The chemical problem at this site was how to cover a stretch of β-sheet and adjoining loops where hydrophobic and aromatic side chains lay interspersed with arginines and asparagines. Burying such a surface takes water away from polar groups as well as greasy ones. The target was a nuclear transport factor 2 family protein from Bacteroidota, and its partner was a 66-residue minibinder.

Target sequence: MKKDIPQHKVEDLAIAIIPREKGDTPEAEDLWDTYIINLRDAPIKNVLINSRGYGEINGEKMKTTILRHYFEEIGPLHIAKIEPIQTKLFQITNEYWVSFSFDGYMYDKKYVFVRGSISEENFTTIPFINKKGVMIR

Starting binder: QNSAIDFGDVKVREISPNIYELILIDDDGDDKIFEAYAKLFAIRSGYKQARFERKSDNIATVELIQ

The two are predicted to dock like this:
């Protein structure tokens, strides 16, 4: 490489995990949805989101496959759905590593939902959607 | 010599000047995923463009273009 580029802080991007409406399918109580929220009044581009879980369930180490998601662009002040998440994974840590480009620079940030943190006691109102969930900014 | 560019769960290895191998950790990617990695890698490295070529389901080479 010609030169290392300094990392920039990510301040206007959030990850949220939101329960599904209780519905007529059995899976609705076993699955929530994950979202990325662009809180900046400008688009971000080339967005890569890697999710992984790690920890222990019943004393045995557990590590999920890394899942990768791509958005060519997320518009200003906009929420986008990433993937469903099984509620059984709330027993372990769930990490979302986000990378994107903005204004000619690359940014990244890890969002870590430590085991047990995805629960109703940690609910907040989620921007741009009429729902509550657990959010890290 | 290795500029540790560990972002998004990808390993990066320099093959020759301006040519790198990108190896996805743990799972496969598609062309859009590799294109995004290549673009972000070029931007982070201070280059204007990148070309990529798939070598396998989880490996691509990337040429950085000034």
């Amino acid at each position: 490489m010609k030169k290392d580029i300094p990392q920039h802080k990510v301040e206007d991007l959030a990850i949220a995990i939101i329960p599904r409406e209780k519905g007529d399918t059995p899976e609705a109580e076993d699955l929530w949805d994950t979202y990325i929220i662009n809180l900046r009044d400008a688009p971000i581009k080339n967005v890569l989101i890697n999710s992984r879980g790690y920890g222990e369930i019943n004393g045995e180490k557990m590590k999920t496959t890394i899942l990768r998601h791509y958005f060519e662009e997320i518009g200003p002040l906009h929420i986008a759905k990433i993937e469903p998440i099984q509620t059984k994974l709330f027993q372990i840590t769930n990490e979302y590593w986000v990378s994107f480009s903005f204004d000619g620079y690359m940014y990244d940030k890890k969002y870590v939902f430590v085991r047990g943190s995805i629960s109703e006691e940690n609910f907040t109102t989620i921007p741009f959607i009429n729902k509550k969930g657990v959010m890290i900014r | 010599q290795n500029s540790a560019i560990d972002f998004g769960d990808v390993k990066v290895r320099e093959i020759s000047p301006n040519i790198y191998e990108l190896i996805l950790i743990d799972d496969d990617g598609d062309d859009k995923i590799f294109e995004a990695y290549a673009k972000l890698f070029a931007i982070r490295s201070g280059y204007k463009q990148a070309r990529f070529e798939r070598k396998s389901d989880n490996i691509a080479t990337v040429e950085l273009i000034q």

All the complexes were computer models, and all the binding outcomes were predictions rather than measurements. In each round, a script mutated the template, meaning the best binder so far, and the variant was compared with it.

Round 1 made D27T in a binder loop, where the aspartate only grazed target I66 and R68. For this binder, the mutation was predicted to help binding, and it entered the template. The threonine rested against target T65 and hydrogen-bonded to R68 and the backbone of I66, while binder L40 lost contact with target L48. The new hydrogen bonds probably seated the loop better.

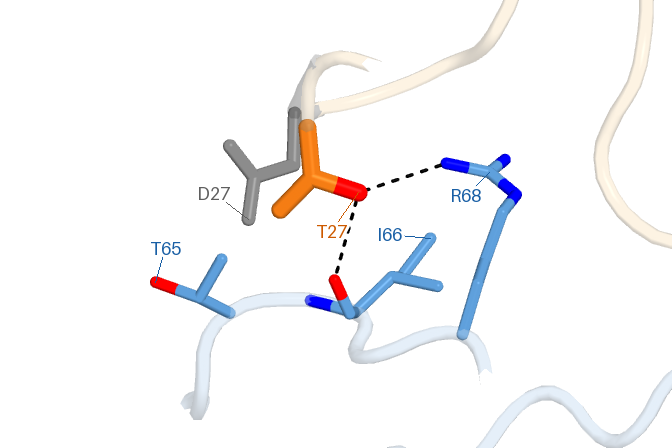
D27T beside target T65, I66 and R68, with the old side chain in gray, the new one in orange and target residues in blue. Only one of the repeated predictions is pictured each time, with dashes for its possible hydrogen bonds; the text follows the consensus of the predictions, so the two can differ.

Round 2 made G8L in another loop, where the glycine offered only a backbone hydrogen bond to target N50. The mutation probably improved binding, according to the models, and was kept. Leucine preserved that bond and reached target L48, W97, S99 and M106. Covering this largely hydrophobic patch seemed to outweigh the loss of binder T27's backbone bond to target R68 and of the contacts from binder I33 and A36 to target L48.

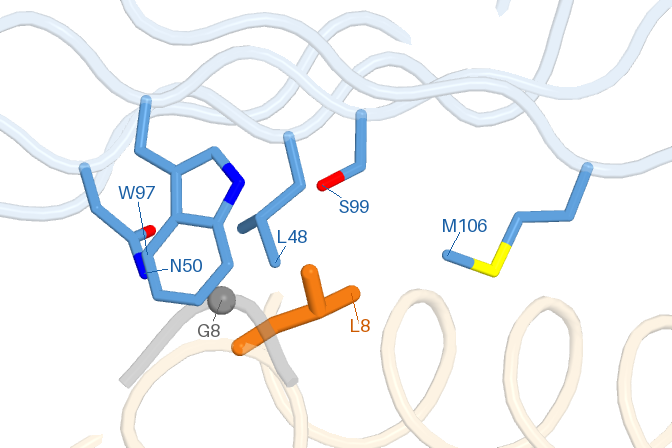
G8L with target L48, N50, W97, S99 and M106.

Round 3 made Y37E in the binder's first helix, where the tyrosine lay against target L48 and R68 and hydrogen-bonded to N50 and R68. The predicted effect was a far looser hold, so the template stood. Glutamate retained only the L48 contact. An acid might look attractive near an arginine, but this one apparently lacked both the reach and the broad ring that let tyrosine combine packing with hydrogen bonding.

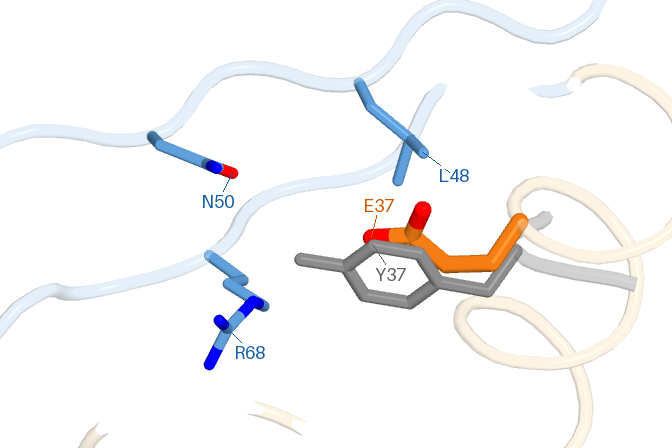
Y37E with target L48, N50 and R68.

Round 4 combined D9N, I25V and Q66N, all in loops. Binder D9 formed a salt bridge with target R52, a hydrogen bond to N50 and a backbone bond to R68, and touched I66 and W97. Binder I25 made a backbone bond to target R68, while binder Q66 had no lasting contact. In the models, the combination appeared to compromise binding, and it was dropped. N9 kept everything except the salt bridge, V25 added contact with target I66, and binder L8 lost its bond to target N50. The missing charge was a plausible cause, although no mutation was isolated.

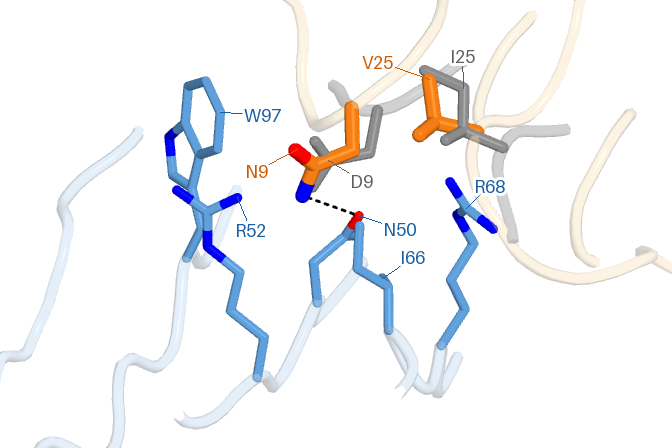
D9N and I25V with target N50, R52, I66, R68 and W97.

Round 5 made F7L in the binder's first strand, where the ring leaned on target M106. After the mutation, the binder was predicted to hold on more loosely than the template did, so F7 stayed. Leucine still touched M106, and binder T27 regained its backbone bond to target R68, so the contacts did not explain the decline. An aromatic face may simply have suited the methionine better.

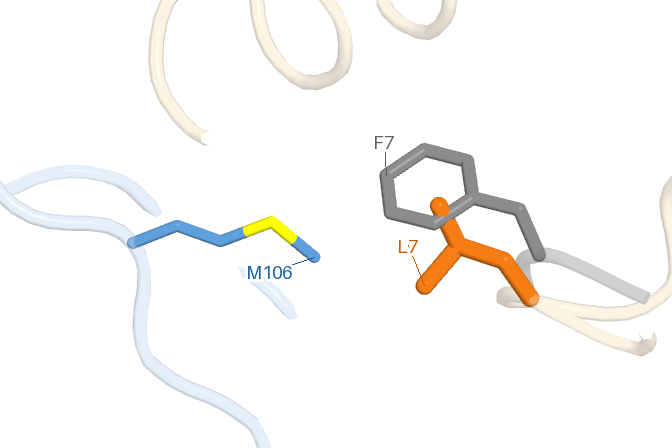
F7L beside target M106.

Round 6 made S16K in the second strand, at a position with no persistent target contact. With this mutation, affinity was expected to stay about where it was, and the template was unchanged. Binder T27's backbone bond to target R68 reappeared here too, but the lysine found no partner, presumably because it lay too far from the interface.

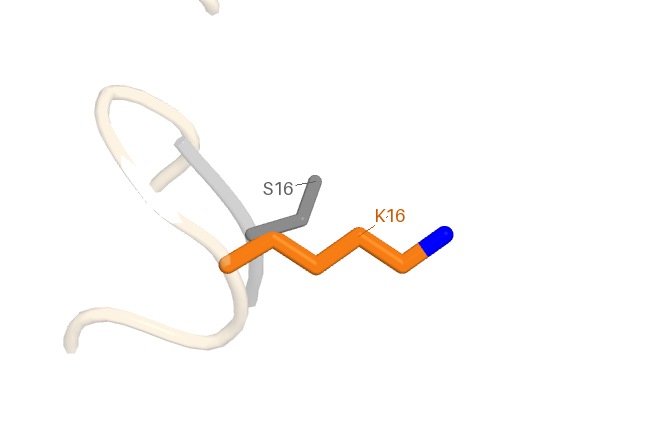
S16K, with no target residue near enough to draw.

Round 7 made A36G in the first helix, where the alanine's methyl group met target Y70. For this binder, the mutation helped computed binding and was carried forward. Glycine only brushed Y70, and nothing was gained elsewhere. The contacts gave no explanation, and glycine ordinarily costs a helix some stability.

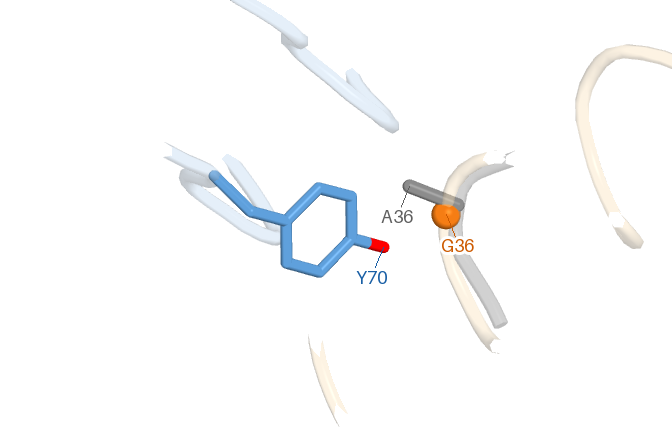
A36G beside target Y70.

Round 8 made D9G, replacing the aspartate that engaged target N50, R52, I66, R68 and W97. By the prediction, this probably impaired binding, and D9 was retained. Glycine kept only faint contact with N50, R68 and W97, although binder L8 now reached target D108. Losing the salt bridge, hydrogen bonds and packing together was the likely cost.

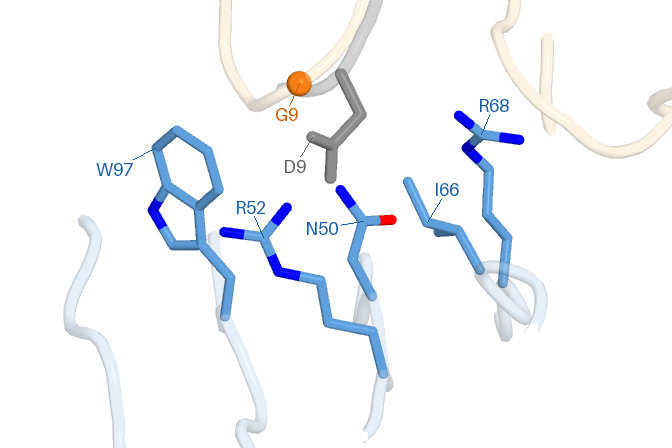
D9G with target N50, R52, I66, R68 and W97.

Round 9 made L8Y, at the leucine covering target L48, W97, S99 and M106. The modelled effect on the binder's hold was a loosening, and leucine stayed. Tyrosine kept the backbone bond to target N50 and added packing and a hydrogen bond with target D108, but gave up L48. This suggested that a good aliphatic fit mattered more here than an extra polar contact.

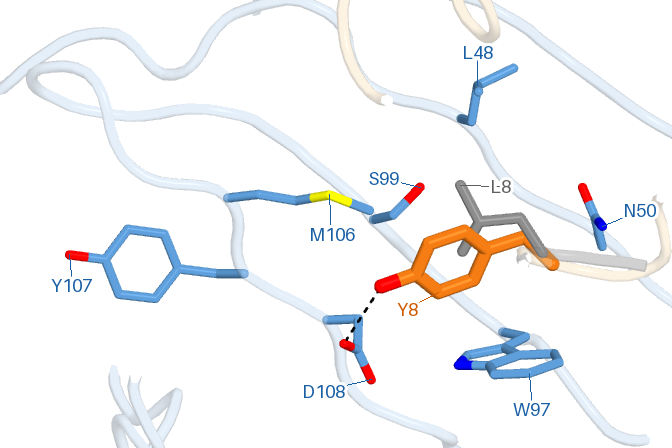
L8Y with target L48, N50, W97, S99, M106, Y107 and D108.

Round 10 combined D9G, T27S and K39M. Binder D9 had its network around target N50 and R52, binder T27 hydrogen-bonded to target I66 and R68, and binder K39, in the first helix, touched target N46. Together the mutations appeared to weaken predicted binding, and the set was discarded. G9 merely skimmed target R68 and W97, S27 lacked the backbone bond to R68, and M39 still met N46. Binder D26 also lost its bond to the target I66 backbone. D9G had been unfavorable alone and could have accounted for the result.

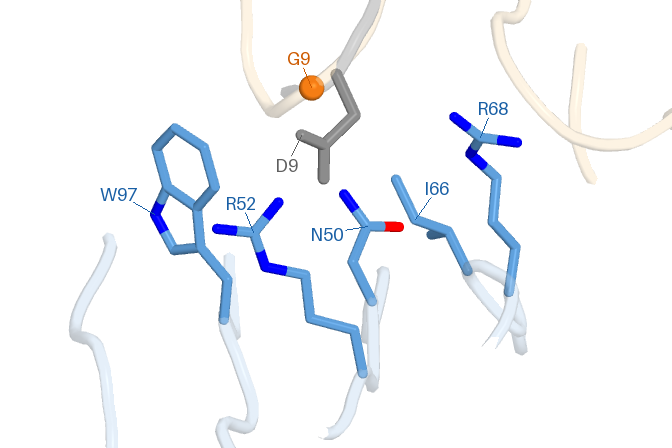
D9G shown against target N50, R52, I66, R68 and W97.

Round 11 made G36I, where the glycine had scarcely reached target Y70. Afterward, the modelled binder held on about as tightly as the template, which kept its glycine. Isoleucine contacted target N46 and Y70, and binder I33 shifted from target H69 to Y70, but binder T27 lost hydrogen bonds to target I66 and R68. Gains and losses may have cancelled. Across alanine, glycine and isoleucine, no simple size rule emerged.

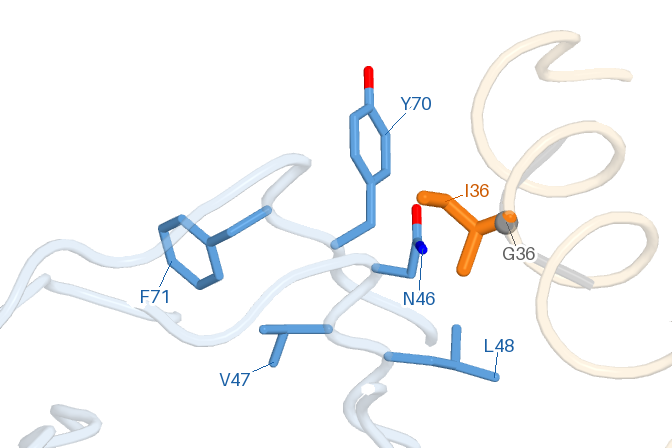
G36I with target N46, V47, L48, Y70 and F71.

Round 12 combined V10S in the second strand, K39M in the first helix and N58D in a loop. Of the old residues, only K39 steadily touched the target, at N46. With these mutations, affinity was expected to increase, and all three entered the template. S10 and D58 made no steady contact, and M39 only just reached N46. Binder I43 gained target S101, but binder D26 and T27 lost their hold on target I66, and binder E35 came near the like-charged target E72. These shifts did not readily explain the gain, and no single mutation could be credited.

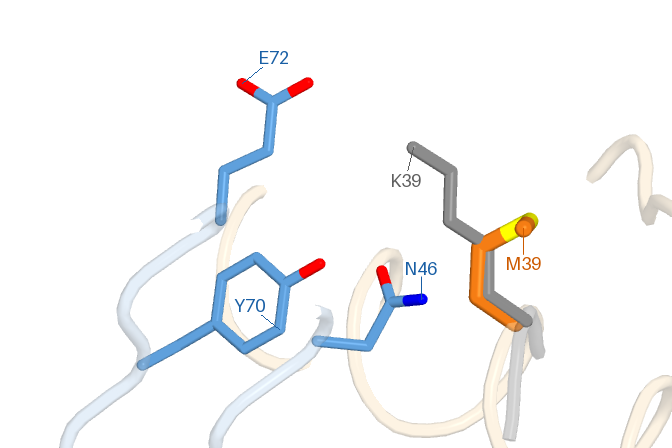
K39M with target N46, Y70 and E72.

Round 13 made R54D in the binder's fourth strand, where the arginine had no regular target partner. For this binder, the charge reversal was predicted to hinder binding severely, and it was rejected. The variant could not be placed reliably on the target. No lost side-chain contact with the target accounted for this, so R54 may have supported the binder's own fold or charge balance.

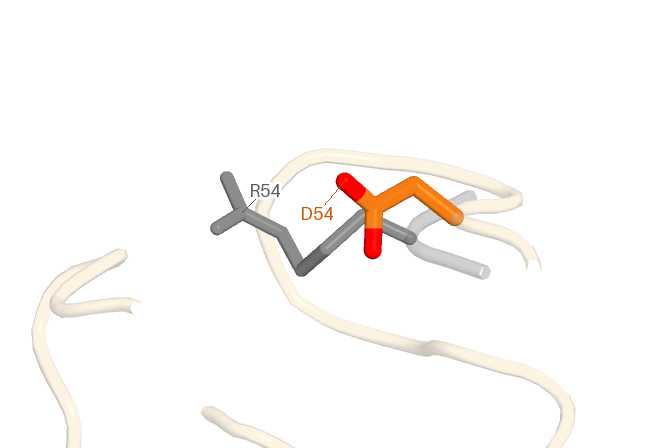
R54D laid onto the template's pose, with no target residue near enough to draw.

Round 14 tried D9G on the updated template, where the aspartate still bridged to target R52 and bonded to N50 and R68. The mutation probably impaired binding in this model too, and was left out. Glycine kept only a glancing contact with target W97, and binder L8 lost target L48. The aspartate's network evidently still mattered beside the new serine at position 10.

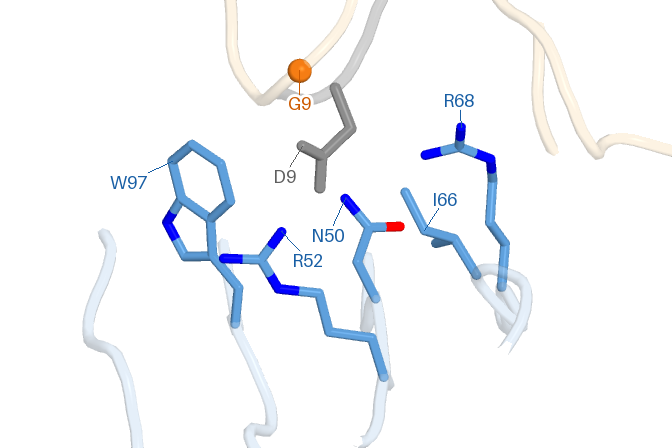
D9G among target N50, R52, I66, R68 and W97.

Round 15 made L40I in the first helix, where the leucine nestled among target N46, L48, S99, F100 and M106. The computed effect was a much looser hold, and L40 stayed. No dependable binding arrangement emerged, so there were no new contacts to read. Because the two residues are isomers, shape was the likely issue: isoleucine branches next to the backbone, which may have suited neither the helix nor this surface.

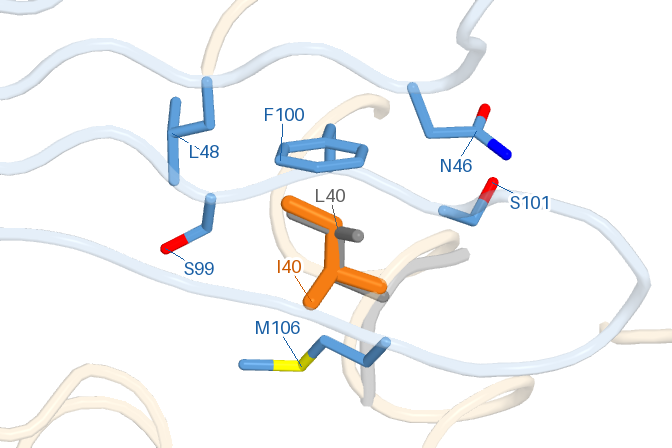
L40I laid onto the template's pose, with target N46, L48, S99, F100, S101 and M106.

Round 16 made D9L, at the aspartate that paired with target R52 and N50 while lying against I66 and W97. In the models, this appeared to compromise binding greatly, and it was not adopted. The variant's position on the target was uncertain. Leucine presumably removed the polar interactions, as glycine had, and also pushed hydrocarbon against groups that needed hydrogen-bonding partners.

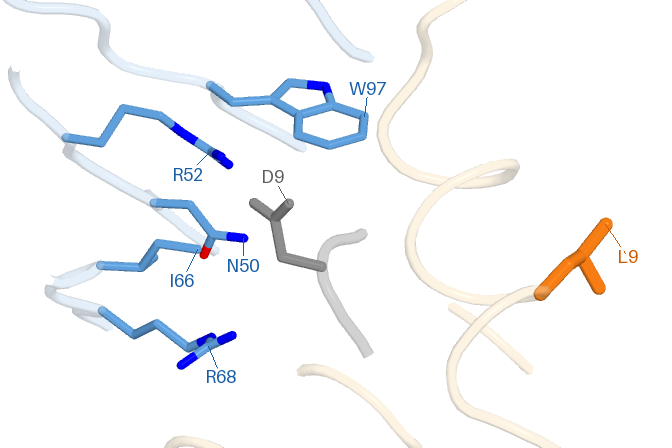
D9L laid onto the template's pose, with target N50, R52, I66, R68 and W97.

The best design overall was the template from round 12, carrying G8L, V10S, D27T, A36G, K39M and N58D. It was predicted to bind far better than the starting binder, and its interface was modelled with confidence.

Final binder: QNSAIDFLDSKVREISPNIYELILIDTDGDDKIFEGYAMLFAIRSGYKQARFERKSDDIATVELIQ

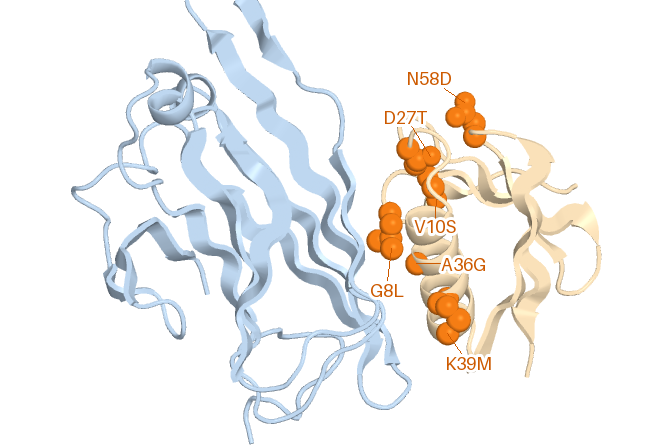
The whole final complex, with the target in pale blue, the binder in pale orange and the side chains that differ from the start as orange spheres.

Taken together, the predictions favored well-fitted hydrophobic side chains beside a polar center. On the binder, that meant phenylalanine at 7 against target M106, leucine at 8 across target L48, W97, S99 and M106, and leucine at 40 on the overlapping patch. The polar center called for aspartate at binder position 9, facing target R52 and N50, and tyrosine at 37, bonding to target N50 and R68. Binder L24, I25 and I33 around target R68, and binder I43 and R44 near target M106, completed the interface, though none was tested alone.

Threonine was favored over aspartate at binder position 27, although its contacts did not persist in the final model, and position 36 accepted glycine and isoleucine about equally. The predictions argued against removing the acid at 9, placing leucine at 7 or tyrosine at 8, and especially against leucine at 9, glutamate at 37 or isoleucine at 40. They also strongly disfavored reversing the charge of binder R54, even though it lay away from the target.